Client: A glutamate sits among leucines and a valine on a helix of my target, a bacterial plasmid stabilization system protein. What suits that surface?

The target is: MNATLVLLPEAKKDVEHAYRWYEEQSLGLGMEFLRCLEVILTSIQHTPTIYPTVQGTCRRAILRRFPYAVFFEIEQERNSCTVYSVFHCAQDPDKWQERLT

The starting nanobody is: DVQLVESGGGLVQPGGSLRLSCAASGFTSNTQSIGWFRQAPGKEREFIGAINLLTDLPYYEVSEKGRFTISRDNSKNTLYLQMNSLRPEDTAVYYCAAIDRSVGGSETYYWGQGTLVTVSS

The two are predicted to dock like this:
Amino acid sequence: MNATLVLLPEAKKDVEHAYRWYEEQSLGLGMEFLRCLEVILTSIQHTPTIYPTVQGTCRRAILRRFPYAVFFEIEQERNSCTVYSVFHCAQDPDKWQERLT
Amino acid sequence: DVQLVESGGGLVQPGGSLRLSCAASGFTSNTQSIGWFRQAPGKEREFIGAINLLTDLPYYEVSEKGRFTISRDNSKNTLYLQMNSLRPEDTAVYYCAAIDRSVGGSETYYWGQGTLVTVSS
Repeated sequence: MNATLVLLPEAKKDVEHAYRWYEEQSLGLGMEFLRCLEVILTSIQHTPTIYPTVQGTCRRAILRRFPYAVFFEIEQERNSCTVYSVFHCAQDPDKWQERLT
Repeated sequence: DVQLVESGGGLVQPGGSLRLSCAASGFTSNTQSIGWFRQAPGKEREFIGAINLLTDLPYYEVSEKGRFTISRDNSKNTLYLQMNSLRPEDTAVYYCAAIDRSVGGSETYYWGQGTLVTVSS
């Protein structure tokens, strides 16, 4: 599948917040986080079904070097994947579930 | 077809400012970022920074000291590089690039022709 990838505004904010936090910890670490995220977003775009569903149609992909997960849904009729959130793995599941509706 | 056309280069005095533009079109489905590189005479091409096209978040090479700002006009598919407090060592050909990422993580670059920036008294 070579899906169109759509990030919701809230998910873009999640990425920005994570990037800024890592840059505050160590200069350049935010860039490493973004590169790692890009690898996962590319994988979601091409093979989204390898990632398990965690609730309903929502799927979760975990980043390799960072304790963050990408929460997304496949819209097969539109050949697209919608990213709802990019959350730290220790965050409360209710926060990303609220974005599903 | 990816098309990248840089403009805005020229001669500027030390301490001056310059804004470069990149008109970009024809991105592939794998294009994730668009960014700026530069190559000074006798040096290797170096990364300045890029914007991720999905998040709209700019990111910069670690050595960048905040003199350069990358922004994008989504309505016109134009990438900008604002350069302030220019120094003679900033003299280089500046390239716009589209950065495609494969599933395996390897990067493919599509280059513009470059625009020359000369910083001199």

Consultant: We can compare variants, numbering each chain sequentially rather than by an antibody scheme. All structures and binding outcomes here are computer predictions, not measurements.

Client: Suppose the binder takes T55->V, P58->T and E107->R. Is that an upgrade?

Consultant: Yes, a large predicted upgrade, making this the best design so far. The start has no reliable placement. Now V55 rests against the target's hydrophobic L7 and V15, T58 grazes target Y19, and R107 lies near the similarly charged target R35. No swap can take sole credit.

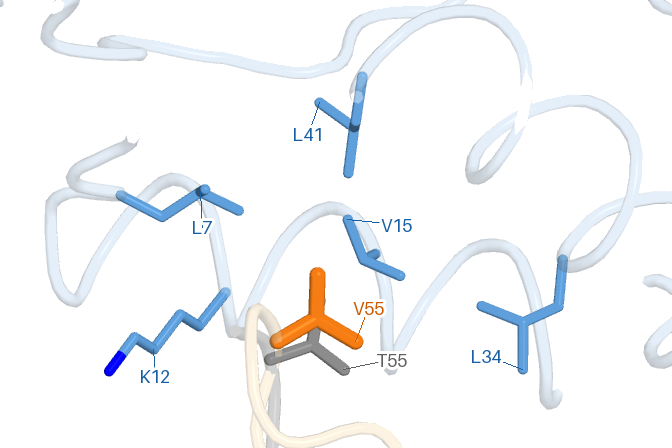
T55->V, old side chain gray and new orange, with target L7, V15 and their neighbours in blue. Each close-up shows one of several predicted models, with close polar atoms joined by dashes; the discussion ignores those that don't recur across predictions.

Client: Building on that, does Y59->F make the association less stable?

Consultant: Yes, far less stable in the prediction. Y59, in CDR2, lies against target Y19, M31 and L34. Phenylalanine trades M31 for V15, the binder shifts, and CDR1 loses hydrogen bonds. The hydroxyl seems to matter, though the contacts don't show why.

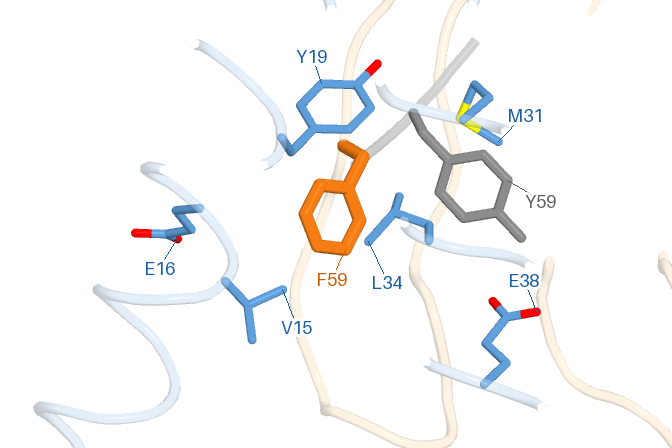
Y59->F beside target V15, Y19, M31 and L34.

Client: With D56->R, Y59->S and R107->D, would binding get stronger?

Consultant: No, it is predicted to weaken greatly, and no convincing complex forms. D56 ordinarily makes a salt bridge with target K12, which arginine might repel, while serine lacks Y59's packing surface.

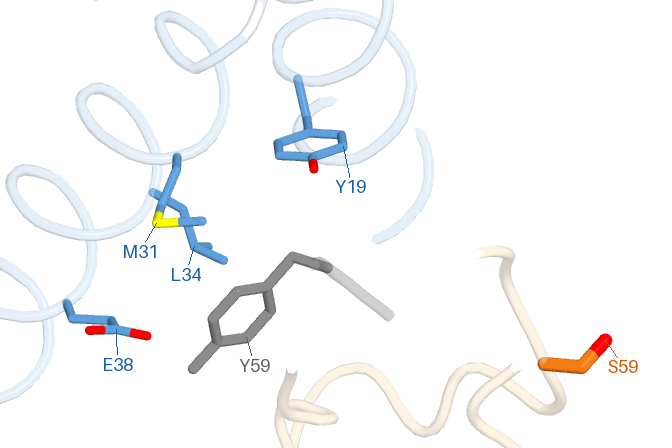
Y59->S laid onto the earlier pose, with target Y19, M31 and L34.

Client: Do N52->Y and V55->L enhance affinity over the best design so far?

Consultant: No, predicted affinity is diminished. N52's hydrogen bond to target E38, that helical glutamate, gives way to a glancing touch, and L55 keeps target V15 but loses L7. Despite new contacts elsewhere, binder S29 and N30 lose their hydrogen bonds, perhaps because the bulkier pair fits less well.

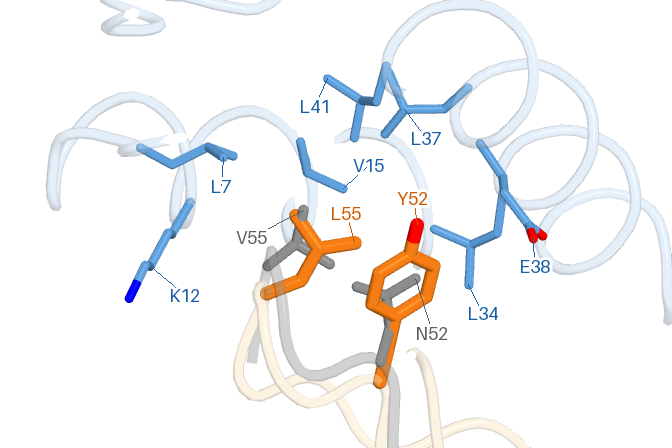
V55->L and N52->Y near target L7, V15 and E38.

Client: Which way would N52->S, R101->V and R107->F move binding?

Consultant: Sharply downward, as modelled. V101 and F107 both pack against the target, but R101's salt bridge and N52's hydrogen bond to target E38 disappear, as do two CDR1 hydrogen bonds. This step can't separate the three swaps.

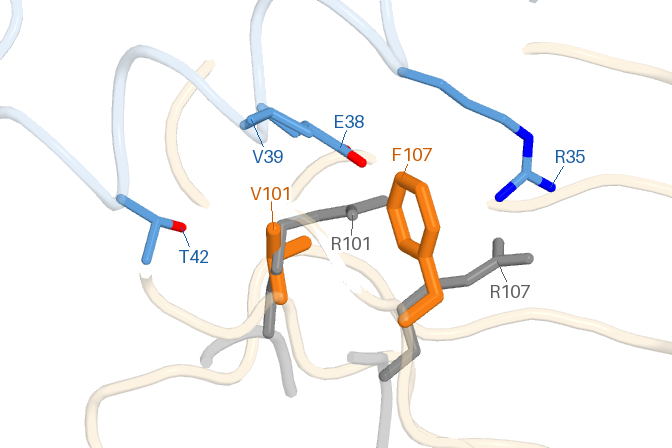
R101->V and R107->F facing target R35, E38, V39 and T42.

Client: Any penalty from D56->Q, Y59->K and R107->D?

Consultant: Yes, a heavy predicted penalty, with no dependable pose. Glutamine cannot keep the salt bridge to target K12, and lysine probably suits the greasy patch around target M31 and L34 poorly.

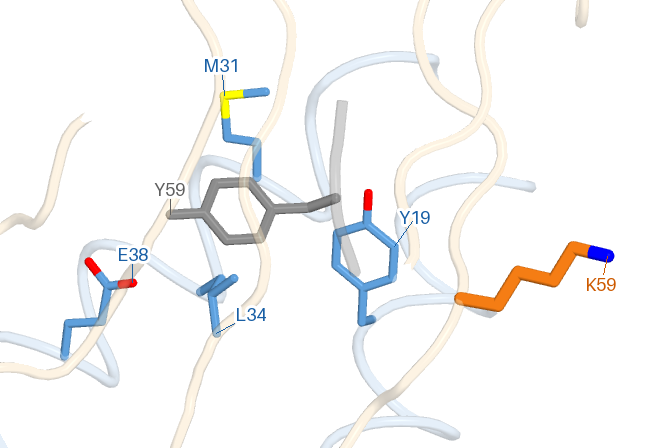
Y59->K laid onto the earlier pose, with target Y19, M31 and L34.

Client: Would Y59->L alone be an upgrade?

Consultant: No, a large predicted downgrade that leaves the binder's placement uncertain. Hydrophobicity alone apparently cannot replace tyrosine's fit against target Y19, M31 and L34.

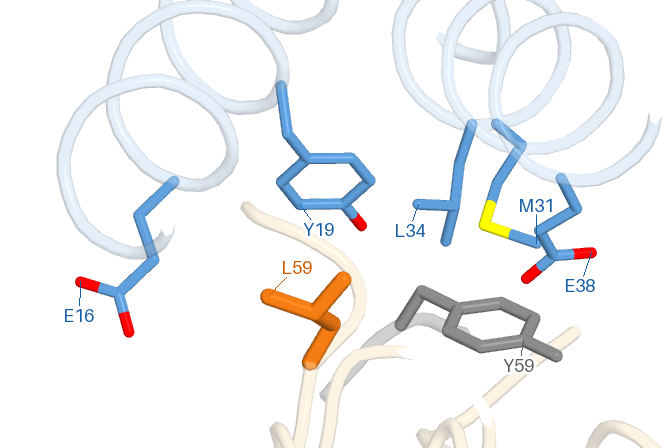
Y59->L beside target Y19, M31 and L34.

Client: Do Q32->K, L54->E and S102->T destabilize the association?

Consultant: No, computed stability is about the same, so they aren't kept. K32 exchanges hydrogen bonds with target E38 and T42 for one with Q45. Position 54 goes from grazing target L41 to packing there, and 102 still only brushes T42. Binder R107 gains a salt bridge to E38 as N52 loses its bond, so the changes may cancel.

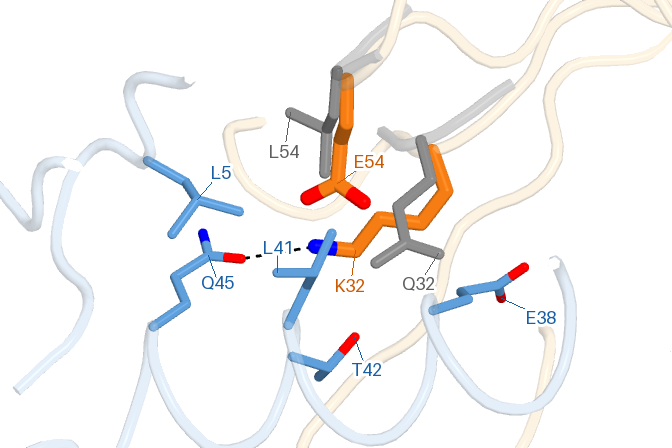
Q32->K and L54->E near target E38, L41, T42 and Q45.

Client: If the binder carried N52->E and D56->K, would it bind more strongly?

Consultant: No, expect much weaker binding, with no settled pose. Both swaps plausibly turn attraction into repulsion, putting an acid by target E38 and a lysine by target K12.

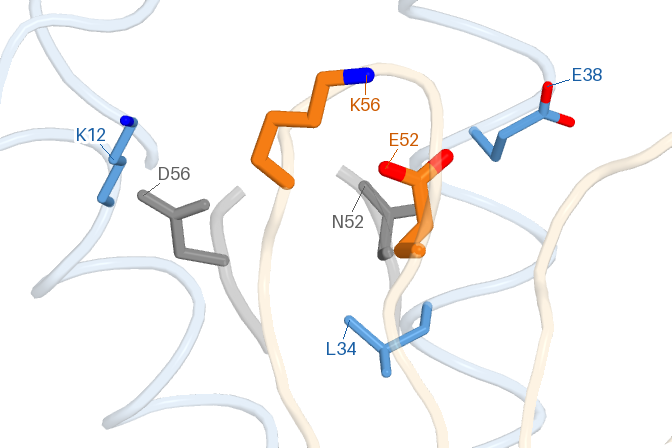
N52->E and D56->K with target K12, L34 and E38.

Client: Does the variant with N30->R, N52->Y and L57->I show enhanced affinity?

Consultant: No, modelled affinity is greatly diminished. Y52 hydrogen-bonds to target E38 and the L34 backbone, but position 30 loses its bond to target H46. I57 leaves target E16, Y19 and L34 for K12 and V15. The binder shifts and sheds more CDR1 bonds, which may outweigh any local gain.

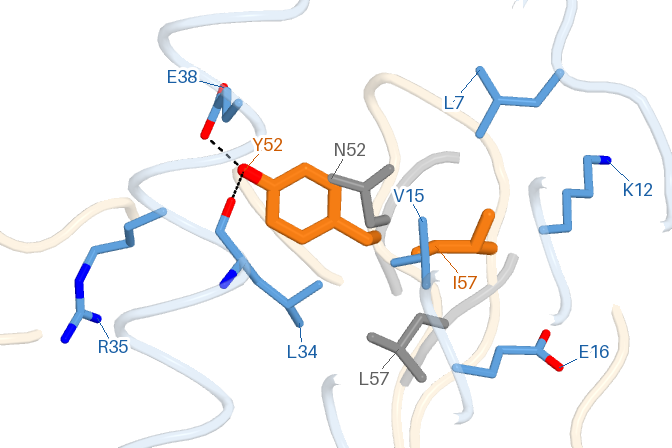
L57->I and N52->Y among target K12, V15, L34 and E38.

Client: In what direction, if any, does Q32->Y move binding?

Consultant: Steeply downward, by prediction. Tyrosine still leans on target E38 but lacks glutamine's hydrogen bonds to that residue's backbone and to T42. Binder S29 also loses its bond to target Q45. Packing alone seems insufficient here.

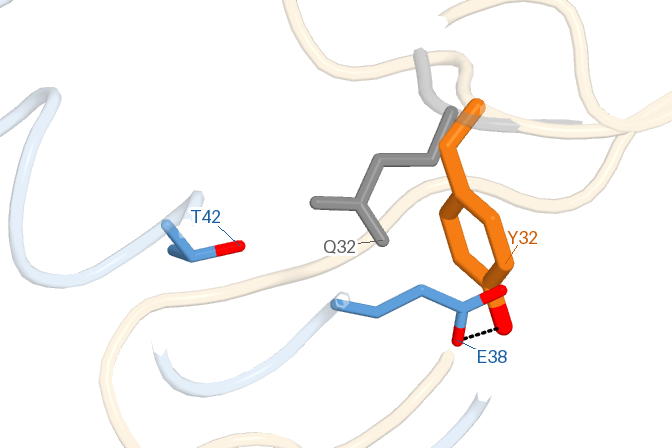
Q32->Y beside target E38 and T42.

Client: Is there a binding cost to S29->Y?

Consultant: None predicted, and no bonus either, so serine stays. It hydrogen-bonds to target N2 and, through its backbone, Q45. Tyrosine bonds to the backbone of target N2 and A3 and packs against both and Q45, apparently an even trade, though binder Y59 loses target M31.

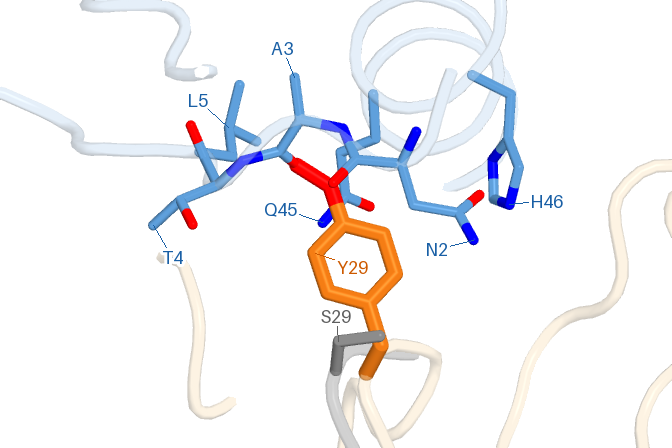
S29->Y near target N2, A3 and Q45.

Client: Suppose someone swapped in V55->R and R107->I. An upgrade?

Consultant: No, a severe computed downgrade, without a trustworthy pose. A likely problem is the charge placed where valine meets target L7 and V15, although I107 may contribute.

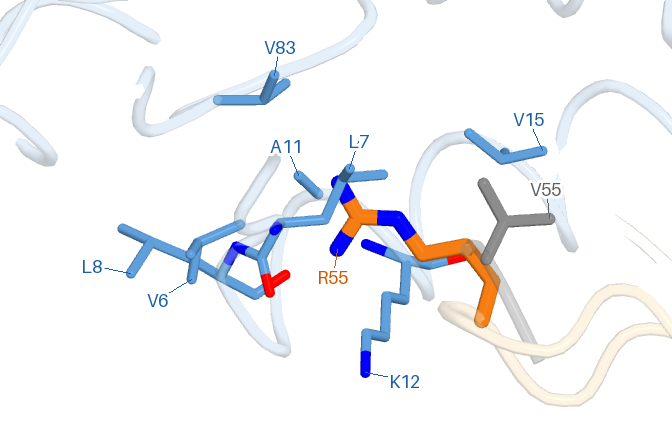
V55->R laid onto the earlier pose, with target L7, K12 and V15.

Client: Do V55->Y, L57->I and V103->Y loosen the association?

Consultant: Yes, it is predicted to be far less stable, with no clear binding arrangement. Tyrosines may crowd the places where V55 meets target L7 and V15 and V103 meets target H46, and isoleucine reshapes another packing residue.

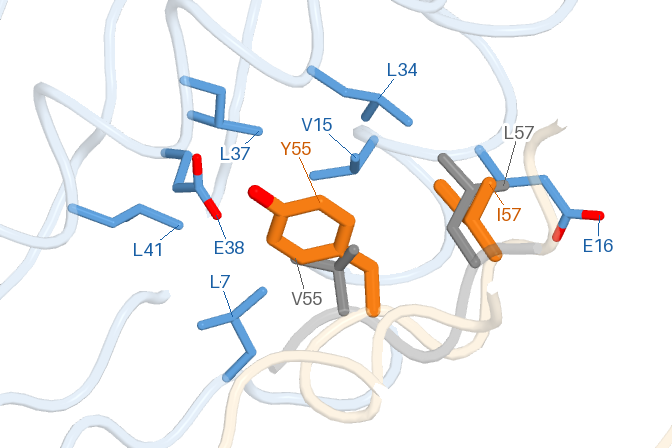
V55->Y and L57->I near target L7, V15, E16 and L34.

Client: Would S29->L, L54->Y and L57->M strengthen binding?

Consultant: No, modelled binding weakens drastically, and the pose becomes unreliable. The swaps remove S29's hydroxyl, enlarge the lightly engaged L54 and replace the leucine lying against target Y19. Which matters most is unclear.

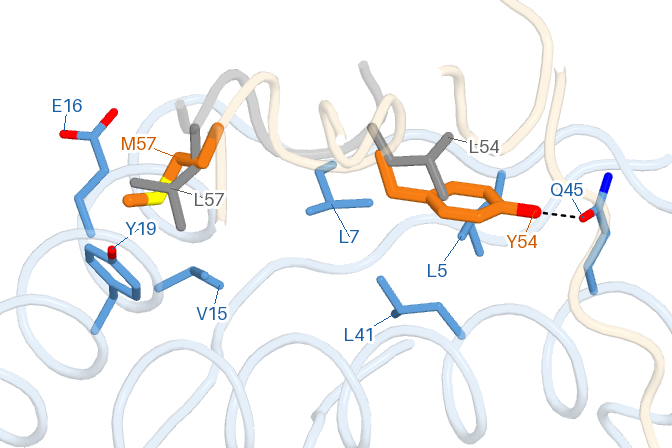
L54->Y and L57->M with target L5, L7, E16 and Y19.

Client: Is affinity enhanced with L54->D and L57->Q?

Consultant: No, expected affinity falls a long way, and no credible placement emerges. Two leucines turn polar near target L7, Y19 and L41, probably sacrificing hydrophobic packing.

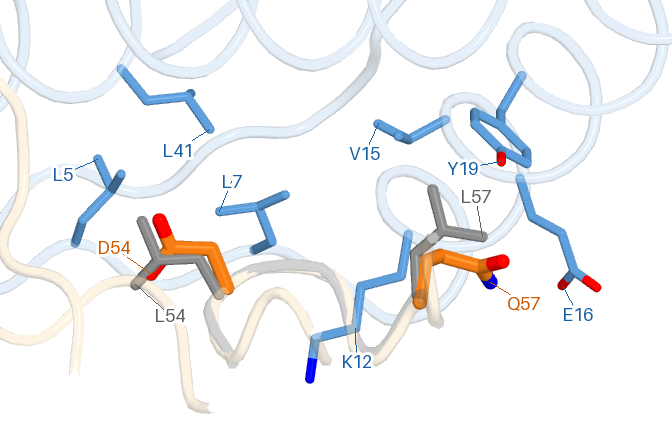
L57->Q and L54->D laid onto the earlier pose, with target L7, E16, Y19 and L41.

Client: Where would L57->F and T58->V take binding?

Consultant: Far downward in the prediction. F57 keeps leucine's target partners, E16, Y19 and L34, while V58 loses a faint touch on Y19. Binder D56's salt bridge to target K12 also breaks, which may explain the drop.

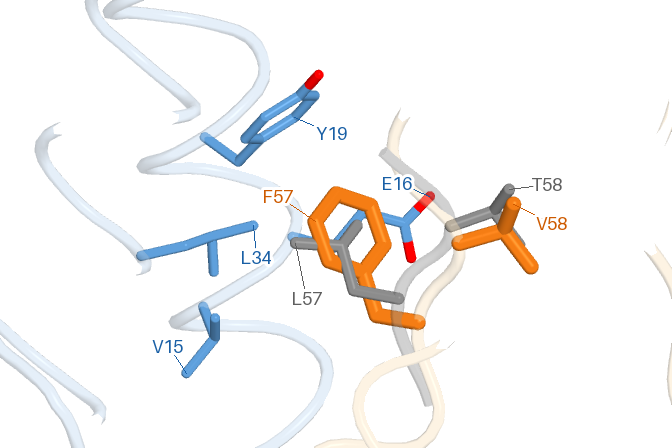
L57->F and T58->V beside target E16, Y19 and L34.

Client: Any penalty from N52->H and V103->L?

Consultant: None; it's a predicted bonus, and this becomes the best design so far. Histidine keeps the hydrogen bond to target E38 and adds packing against it and L34. In CDR3, L103 reaches target S43 as well as H46. Binder Q32 loses its bond to E38's backbone, but the extra packing from either swap may outweigh that.

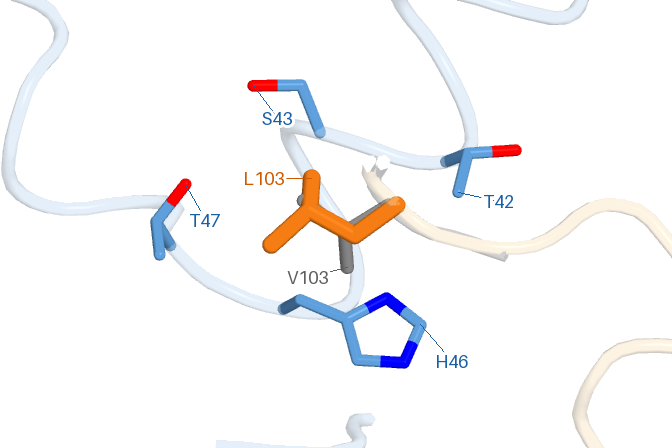
V103->L near target S43 and H46.

Client: Suppose R101->V goes on top of those. Is that an upgrade?

Consultant: Yes, a large predicted upgrade, and it is kept. In this background R101 packs against target E38 and T42 with no salt bridge. Valine still touches E38, and its backbone hydrogen-bonds to T42. Binder Q32 regains its bond to E38's backbone and R107 settles against target R35, although H52 loses its hydrogen bond. The same swap appears in the poorly ranked step with N52->S and R107->F, so its value seems to depend on its neighbours.

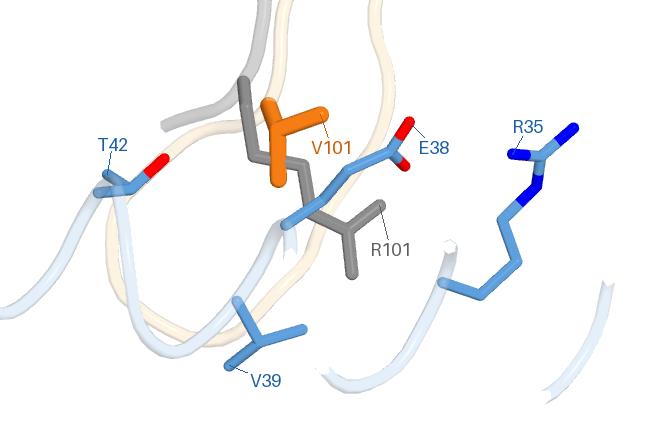
R101->V facing target R35, E38, V39 and T42.

Client: Which design ranks highest overall?

Consultant: The one carrying N52->H, T55->V, P58->T, R101->V, V103->L and E107->R, predicted to bind far better than the start, with a confidently modelled interface.

Its sequence is: DVQLVESGGGLVQPGGSLRLSCAASGFTSNTQSIGWFRQAPGKEREFIGAIHLLVDLTYYEVSEKGRFTISRDNSKNTLYLQMNSLRPEDTAVYYCAAIDVSLGGSRTYYWGQGTLVTVSS

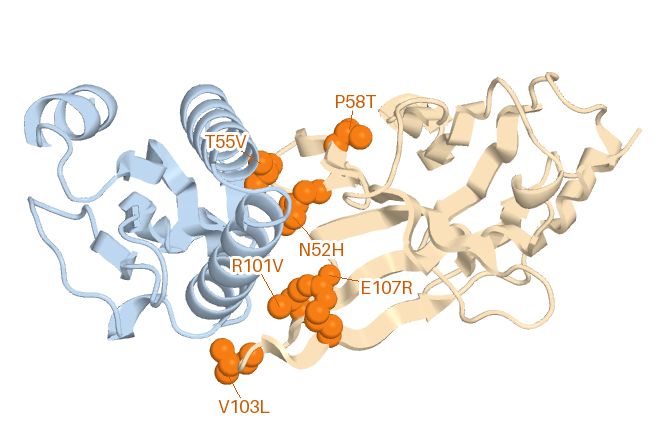
The whole final complex, target pale blue and binder pale orange, with side chains that differ from the start as orange spheres.

Client: So what does this target want from a binder?

Consultant: In CDR2, the predictions favor closely fitted packing: compact V55 on target V15, L57 on target E16, Y19 and L34, and Y59 on target Y19, M31 and L34. An acid at 56 pairs with target K12, and H52 covers target L34 and E38.

In CDR1, they favor hydrogen bonding: S29 to target N2 and Q45, N30 to target H46, and Q32 to target E38 and T42. In CDR3, they favor aliphatic V101 and L103 along the helix, with R107 forming a salt bridge to target E38 despite nearby R35.

Single swaps argue against phenylalanine or leucine at binder position 59 and tyrosine at 32, while 29 tolerates tyrosine. Less directly, the combined swaps suggest avoiding an acid at 52 or 107, a positive charge at 56, a larger side chain at 55, and replacement of the leucine at 57.